Nanobody replacements against D-ribulose-5-phosphate 3-epimerase

The target is a bacterial D-ribulose-5-phosphate 3-epimerase: MKKYVTPSLLNVDAGDRLQMATTLIEQGIKWIHYDVMDGEFVPNTAIEPQEIMEINKKGPQHFKDAHLMVSDPYLYANLLAEHVDILTFHYEAIVDDTDEFLNYILDNKDQMKFGLAIKPNTSVESIKEYLPHLALVLVMSVEPGKGGQKFMPVAIDKIKELKHLRSLHGYQYLIQVDGGINGETGPLCFKAGADACVAGTYLIVEPTKERINTIFGEKYAK

The starting nanobody, numbered sequentially rather than by an antibody scheme: QVQLQESGGGLVQPGGSLRLSCAASGFTFSKYDMSWVRQAPGEGREWVSYIRESGETTYYARSVKGRFTIARDNVKNTLYLLMDSLKSDDTAVYYCARIDPKKYVLMSDFHWGQGTQVTVSS

The two are predicted to dock like this:
């Protein structure tokens, strides 16, 4: 399976994100993870939809997922749909009307790819009914909303469970992991079955091919 | 048949104010989210503001926040955009959009008005 390091620009100053995206792509990155936070679902603000639109317009081509840490995810999905490749909703933002979300992804599956994120305390069991229809499952290994947190090992068990369910049922989703990714935790997540690891501060402070390869580990280094 | 008719555009000096209206008919207005989207000459469409069916405002573009106010009247089936402190960069055609956010993800699937021109001349 193809493996990805998917940088997060959360900890890059807003005026510098286009340049950082460009630098990372020049270093071999193919896919960038965009943290969208409204200050309500999580206590912090993040990359606004308009900034993603600007990067899409002015920057080099790359694959984009939008991680919607917002209380109005359908609104943000409308704003971003033509500017990203995957719209990743948080399960915890749609938990009050799960049938409505299922119908939404079914109604739009020919036009858009959807992901679903789960917080550390949310089980894979909670999202099983969506798995046949998802392009991406995002396993949070920290609480969403701020960077620099330590990796929670419960994510490893979820990665393995998602890999098993995908193989058993022939599902198509990629497994992405976000939180505390570095040269030690990245290889562990890939070994467990992750397809993509979101790297924030660890990568941003040294945005080089060498640092990217430490996240892949020796087995997947490019 | 779904109809959205914008009005209230015109020529205004920098620092001036305008109130745009969008009269809606042919559907149950109170069941849909609504938005203002603008398009300047030679530019793509830009989201301006978004309001839920309930009247809760949920989004303003960074460039208009604090200066523009979106509002709706579900009794009169009318969407509004109150525009204060207008700048030359606000010059555009302003479109009203009907949105079913839990059904359609793409802008191309929305229903659109014909637009109203706003010109802020120096």
């Amino acid at each position: 399976m193809k493996k990805y390091v998917t940088p997060s620009l959360l900890n890059v100053d807003a005026g510098d994100r286009l340049q950082m995206a460009t630098t990372l792509i020049e270093q071999g990155i193919k896919w960038i993870h965009y943290d969208v936070m409204d200050g309500e679902f999580v206590p912090n603000t993040a990359i606004e939809p308009q900034e993603i639109m600007e990067i899409n317009k002015k920057g080099p081509q790359h694959f984009k997922d939008a991680h919607l840490m917002v209380s109005d995810p359908y609104l943000y999905a409308n704003l971003l749909a033509e500017h990203v490749d995957i719209l990743t909703f948080h399960y915890e933002a749609i938990v009050d009307d799960t049938d409505e979300f299922l119908n939404y992804i079914l109604d739009n599956k020919d036009q858009m790819k959807f992901g679903l994120a789960i917080k550390p305390n949310t089980s894979v069991e909670s999202i099983k009914e969506y798995l046949p229809h998802l392009a991406l499952v995002l396993v949070m290994s920290v609480e969403p909303g701020k960077g620099g947190q330590k990796f929670m090992p419960v994510a490893i068990d979820k990665i393995k469970e998602l890999k098993h369910l995908r193989s058993l049922h022939g599902y198509q989703y990629l497994i992405q992991v976000d939180g505390g990714i570095n040269g030690e935790t990245g290889p562990l997540c890939f070994k467990a079955g992750a397809d993509a690891c979101v790297a924030g501060t660890y990568l941003i402070v040294e945005p080089t091919k060498e640092r990217i390869n430490t996240i892949f580990g020796e087995k997947y280094a490019k | 048949q779904v109809q959205l008719q914008e009005s209230g555009g015109g020529l205004v000096q920098p620092g001036g104010s305008l109130r745009l209206s969008c009269a809606a008919s042919g559907f149950t207005f109170s069941k849909y989210d609504m938005s203002w989207v603008r398009q300047a000459p030679g530019e793509g469409r830009e989201w301006v503001s978004y309001i839920r069916e309930s009247g809760e405002t949920t989004y303003y573009a960074r460039s208009v926040k604090g200066r523009f106010t979106i509002a709706r009247d579900n009794v009169k089936n009318t969407l509004y955009l109150l525009m204060d402190s207008l700048k030359s960069d606000d010059t555009a055609v302003y479109y009203c959009a009907r949105i079913d956010p839990k059904k359609y993800v793409l802008m191309s699937d929305f229903h659109w008005g014909q637009g109203t021109q706003v010109t802020v001349s120096s």

All structures and binding changes here are computed predictions, not measurements.

The binder with P101T, in CDR3, is predicted to match the starting design. Pro101 only grazes the target's Asn78 and Tyr104, whereas threonine rests against Tyr74, Leu75 and Asn78. Elsewhere, binder Met107 loses its backbone hydrogen bond to target Glu82, so gains and losses may cancel. The starting design remains the current lead.

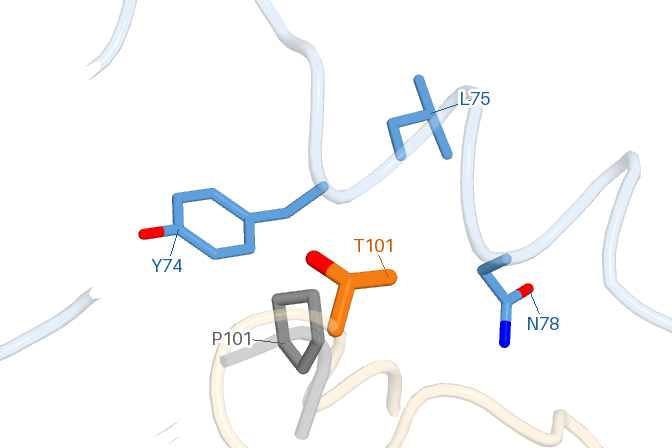
P101T beside target Tyr74, Leu75 and Asn78, with the old side chain gray, the new one orange and target residues blue. Only one of the repeated predictions is pictured each time, with dashes for its possible hydrogen bonds; the description keeps to bonds found in a majority of the models.

Introducing P101R increases the binder's predicted affinity. Like threonine, arginine lies against target Tyr74 and Leu75, but it also forms a salt bridge with Asp72, and binder Lys102 gains another with target Asp97. These charge pairs plausibly make the difference in this setting. P101R is carried forward.

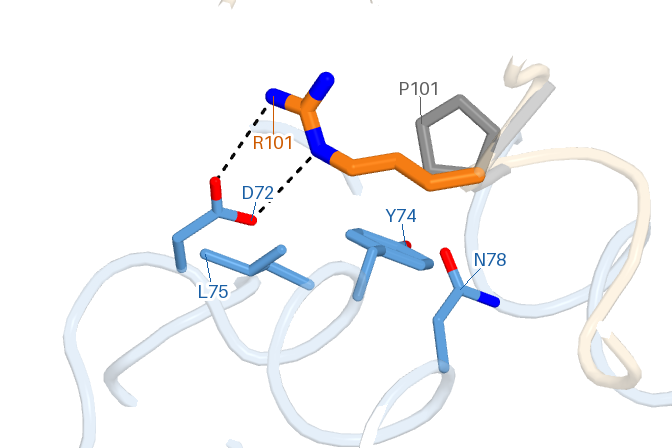
P101R with target Asp72, Tyr74, Leu75 and Asn78.

The modelled affinity of the CDR3 mutant K103H is lower than the current lead's. Histidine keeps the backbone hydrogen bond to target Asn108, but the neighbouring binder Lys102 loses its salt bridge to target Asp97, so the cost may be indirect. Lys103 stays.

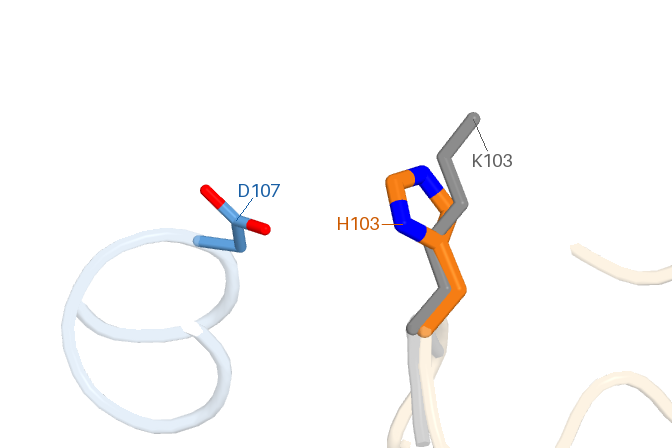
K103H with target Asp107.

The S108P mutant, modelled with the target, is seemingly a far weaker binder than the current lead. Ser108 in CDR3 makes only glancing contact with target Glu82, and the mutant cannot be placed reliably. Proline restricts the backbone and removes an amide hydrogen, which may disturb the loop's shape.

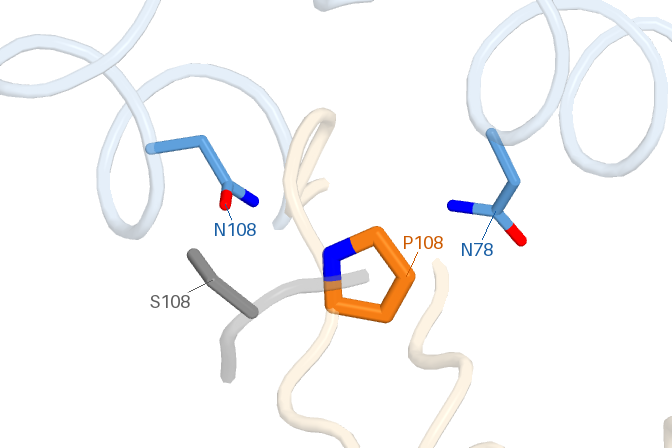
S108P laid onto the earlier design's pose, with target Asn78 and Asn108.

For Y59T, in CDR2, the predicted binding outlook is negative. Tyr59 hydrogen-bonds to target Gln50 and leans on Leu79, while threonine holds no lasting contact and seems too short to bridge the gap. New packing by binder Arg62 and Met107 does not compensate, and Tyr59 stays.

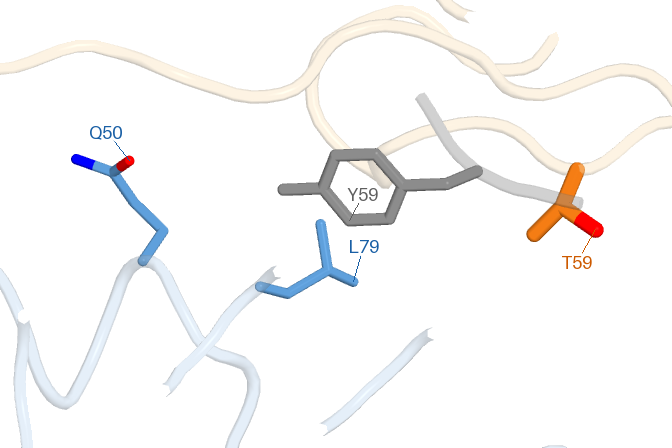
Y59T with target Gln50 and Leu79.

The CDR3 double mutant with L106Y and S108M is predicted to bind far worse than the current lead. Beforehand, Leu106 sits against target Ala81 and Gln111, and Ser108 skims Glu82. With both enlarged, no dependable binding geometry emerges. Crowding is a possible cause, but neither replacement can be blamed alone, and both are dropped.

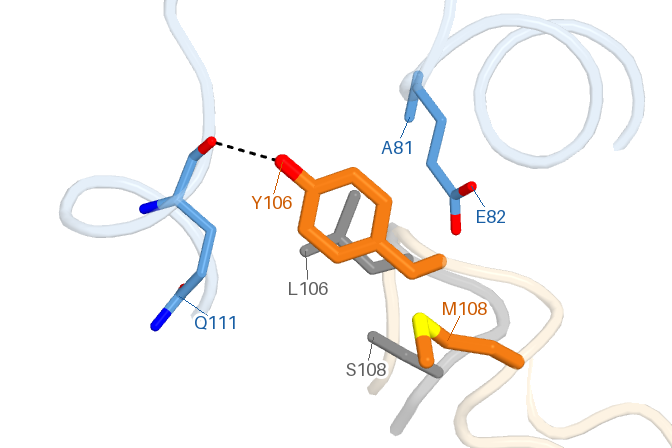
L106Y and S108M with target Ala81, Glu82 and Gln111.

The binder with M107H and F110L, both in CDR3, is expected to underperform the current lead by a wide margin. Position 107 trades a faint contact with target Glu82 for a hydrogen bond to Asn78. Phe110 had packed against that same asparagine, and leucine no longer engages the target steadily. Either the lost ring or the new histidine could be responsible, and neither replacement is kept.

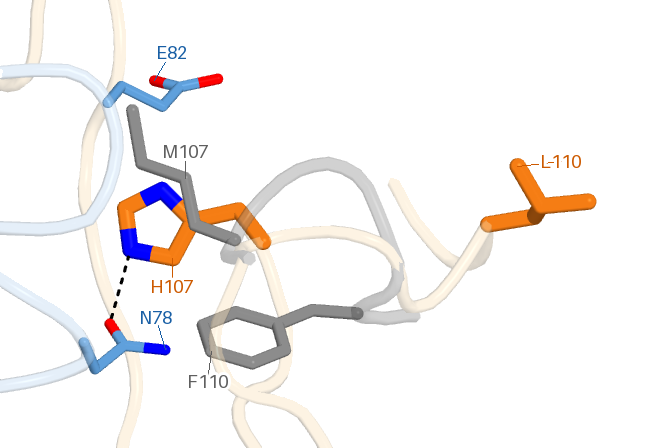
M107H and F110L with target Asn78 and Glu82.

Introducing Y104I into the binder's CDR3 raises its predicted affinity. The tyrosine contributes a backbone hydrogen bond to target Asn78. Isoleucine instead nestles among target Ala81, Asn108, Gln111, Met112 and Phe114, with a backbone hydrogen bond to Asn108. A compact, branched side chain appears to suit this partly hydrophobic patch.

The pose also shifts, so the benefit may be spread out. Binder Tyr50 and the Arg101 backbone gain hydrogen bonds to target Asn78, and binder Arg62 pairs with target Glu51, while binder Lys103 and Val105 give up backbone hydrogen bonds. The current lead now carries P101R and Y104I.

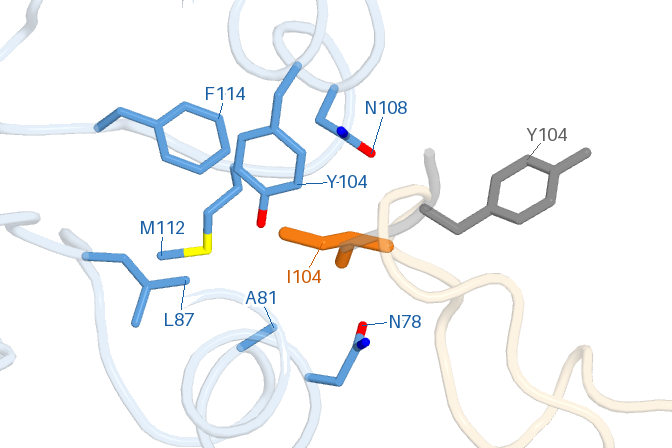
Binder Y104I with target Asn78, Ala81, Leu87, Tyr104, Asn108, Met112 and Phe114.

Compared with the current lead, the CDR3 mutant M107I has a much lower computed affinity. Isoleucine keeps the backbone hydrogen bond to target Glu82 and adds packing there, but binder Tyr50 loses its hydrogen bond to target Asn78. Branching close to the backbone may strain the loop, though the contacts hardly explain so large a drop.

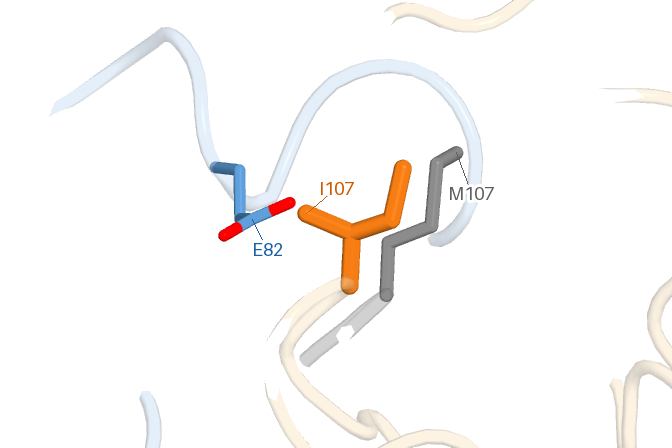
M107I with target Glu82.

Modelled in the complex, the CDR2 mutant Y59I appears to be a far weaker binder. In the current lead, Tyr59 lies against target Pro49 and Leu79. Isoleucine keeps Leu79 but exchanges Pro49 for Leu75, and the bond from binder Tyr50 to target Asn78 again disappears. Together with Y59T, this suggests that a short, branched side chain cannot stand in for tyrosine, even when it is hydrophobic.

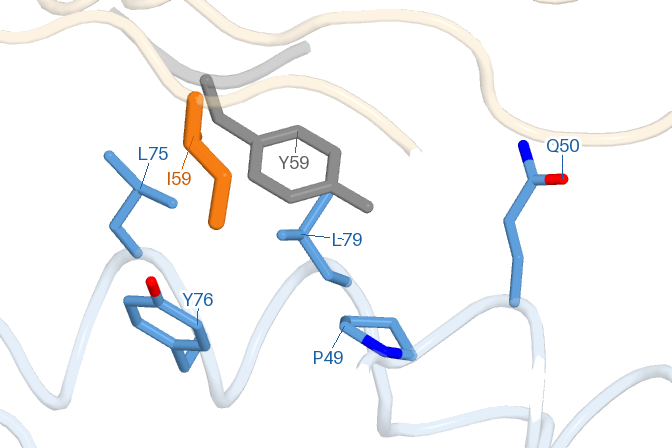
Y59I with target Pro49, Gln50, Leu75, Tyr76 and Leu79.

For Y59F in CDR2 combined with K102R in CDR3, the predicted binding outlook is strongly negative. Phe59 touches target Leu75 instead of Pro49 and Leu79. Lys102 had packed against target Tyr74 and Tyr104 and formed a salt bridge with Glu100. Arginine pairs with Asp107 instead, retaining only the backbone hydrogen bond to Asn108. Binder Tyr50 also loses its hydrogen bond. The effects of the missing hydroxyl and the redirected charge cannot be separated, and both replacements are dropped.

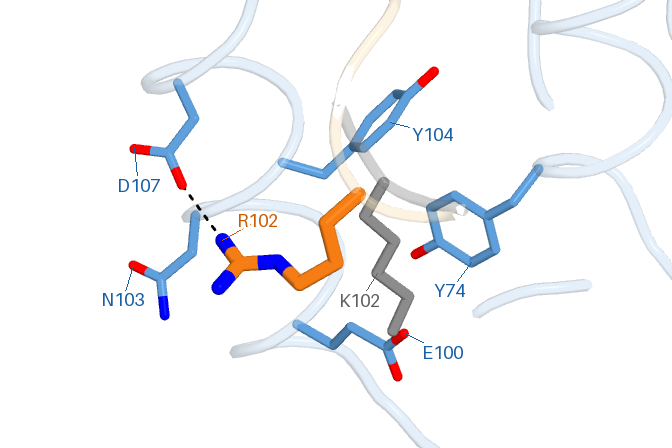
K102R with target Tyr74, Glu100, Asn103, Tyr104 and Asp107.

The CDR3 mutant I99L is predicted to bind worse than the current lead. Ile99 rests on target Asn78, while its isomer makes no stable contact. Asn78 gains a backbone hydrogen bond with binder Asp100 but loses its bond with binder Tyr50. Since size and hydrophobicity hardly change, side-chain shape probably matters here.

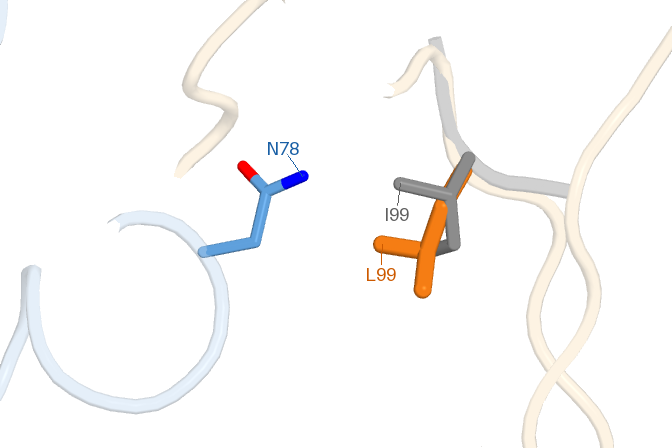
I99L with target Asn78.

The binder with R101H is expected to roughly match the current lead. Histidine gives up the salt bridge to target Asp72 but preserves the packing on Tyr74 and the backbone hydrogen bond to Asn78. That salt bridge therefore seems dispensable with Ile104 in place. With no clear gain, Arg101 stays.

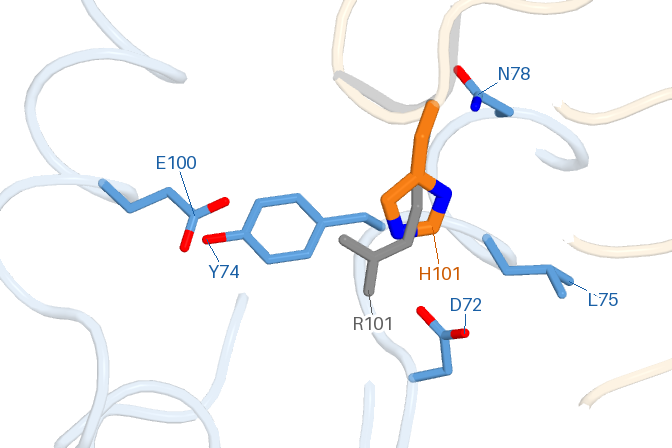
R101H with target Asp72, Tyr74, Leu75, Asn78 and Glu100.

Introducing K102A sharply decreases predicted affinity. Alanine retains the backbone hydrogen bond to target Asn108 but loses Tyr74, Tyr104 and Glu100. The pose moves, and binder Arg101 and Ile104 also shed contacts. Lysine seems to serve two purposes, laying its hydrocarbon stem against the aromatic rings and presenting its charge to the glutamate. Lys102 is retained.

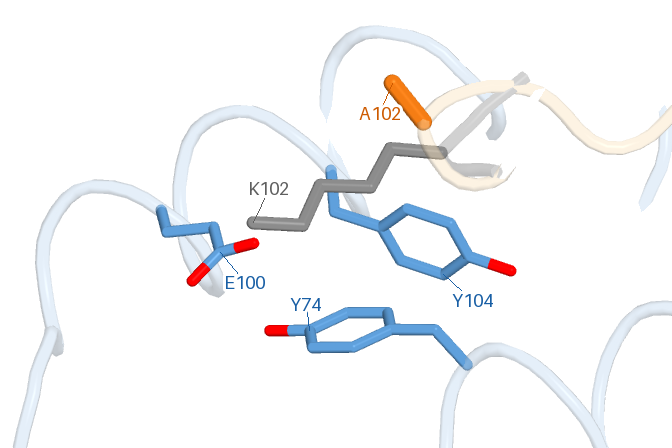
K102A with target Tyr74, Glu100 and Tyr104.

The computed affinity of R101M is far below the current lead's. Methionine loses the salt bridge to target Asp72, keeps the contacts with Tyr74 and Asn78, and adds Leu75. Histidine lost the same bridge without penalty, so the likelier cause is the accompanying shift in pose, which breaks binder Tyr50's hydrogen bond to target Asn78 and separates binder Tyr59 and Arg62 from target Leu79 and Glu51, respectively.

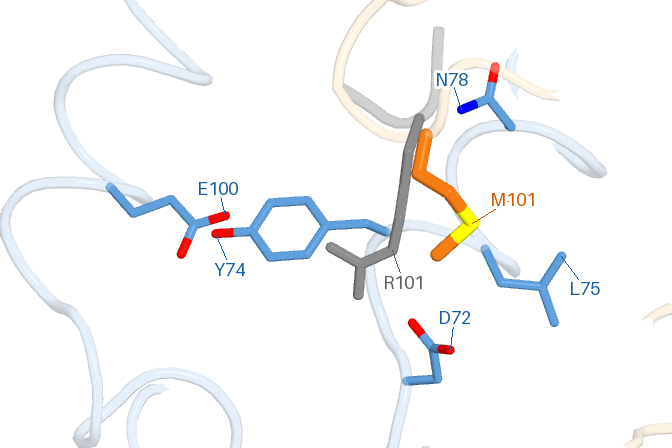
R101M with target Asp72, Tyr74, Leu75, Asn78 and Glu100.

The mutant with Y50W in CDR2 and R101L in CDR3 is modelled as a weaker binder than the current lead. Tryptophan covers target Leu75, Asn78 and Leu79 but lacks tyrosine's hydrogen bond to Asn78. Leu101, like methionine, gains target Leu75 and loses Asp72. Extra packing apparently fails to repay the lost polar contacts, though each replacement's share is unknown. Neither is kept.

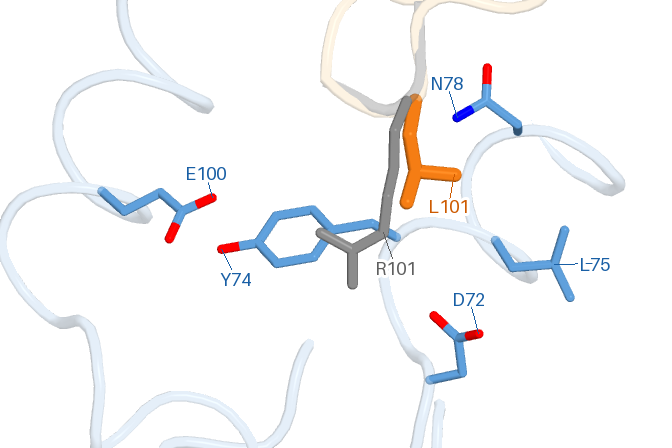
R101L with target Asp72, Tyr74, Leu75, Asn78 and Glu100.

For T57S in CDR2 together with R101P, the predicted binding outlook is positive relative to the current lead. Thr57 only brushes target Asp72 and Leu75, whereas the smaller serine sits against Asp72 and hydrogen-bonds to it. Position 101 returns to proline, surrendering arginine's contacts for a light touch on target Asn78 and Tyr104. Binder Tyr59 gains a hydrogen bond to target Glu48 and packing on Tyr76. Binder Arg62 exchanges target Glu51 for the backbone of Ala46, and binder Lys102 loses target Tyr74 and Glu100. A closer fit around CDR2 may outweigh the CDR3 losses, but neither replacement can take the credit alone. Both are carried forward.

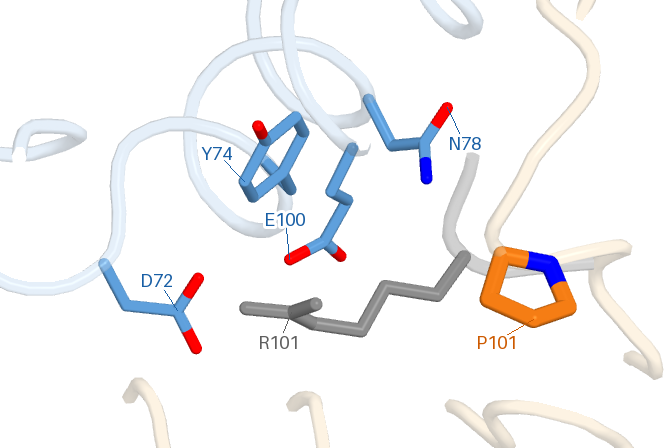
R101P with target Asp72, Tyr74, Asn78 and Glu100.

The best design overall differs from the start only by T57S and Y104I, since position 101 has reverted. It is predicted to bind far better than the starting nanobody, through a confidently modelled interface.

Its sequence: QVQLQESGGGLVQPGGSLRLSCAASGFTFSKYDMSWVRQAPGEGREWVSYIRESGESTYYARSVKGRFTIARDNVKNTLYLLMDSLKSDDTAVYYCARIDPKKIVLMSDFHWGQGTQVTVSS

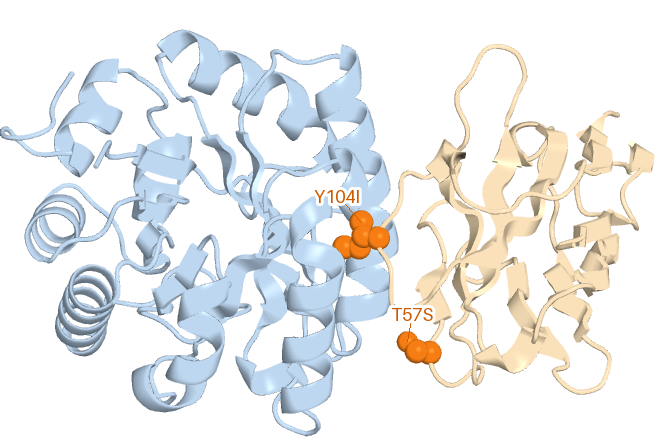
The whole final complex, with the target pale blue, the binder pale orange and the side chains from T57S and Y104I as orange spheres.

The predictions favor a binder that covers the target's helical stretch from Tyr74 to Glu82 and reaches the patches on either side. Binder Trp47, Tyr50 and Tyr59 supply aromatic surfaces for the patch formed by target Leu75 and Leu79. Tyrosine is preferred at 59, and apparently at 50, since every mutant that loses its hydrogen bond to target Asn78 is predicted to be weaker. Polar partners meet the nearby acidic residues: binder Arg52 and a small Ser57 for target Asp72, and binder Arg62 for target Glu48.

In CDR3, the predictions favor a branched hydrophobic Ile104 against target Ala81, Met112 and Phe114, Ile99 against target Asn78, and Leu106 and an unbranched Met107 beside target Glu82. Backbone hydrogen bonds tie the loop to target Asn108 and Glu82. Lysine is the best residue tried at binder position 102, although its salt bridge is absent from the final model. Position 101 depends on its surroundings, with proline, threonine, arginine and histidine each tolerated in some setting and methionine strongly disfavored.

The predictions argue against shortening binder Tyr59 or Lys102, and against leucine at 99, histidine at 103, isoleucine at 107 or proline at 108. They also disfavor enlarging 106 and 108 together and combining M107H with F110L. An added local contact is a poor guide to predicted binding when the surrounding hydrogen bonds are lost along the way.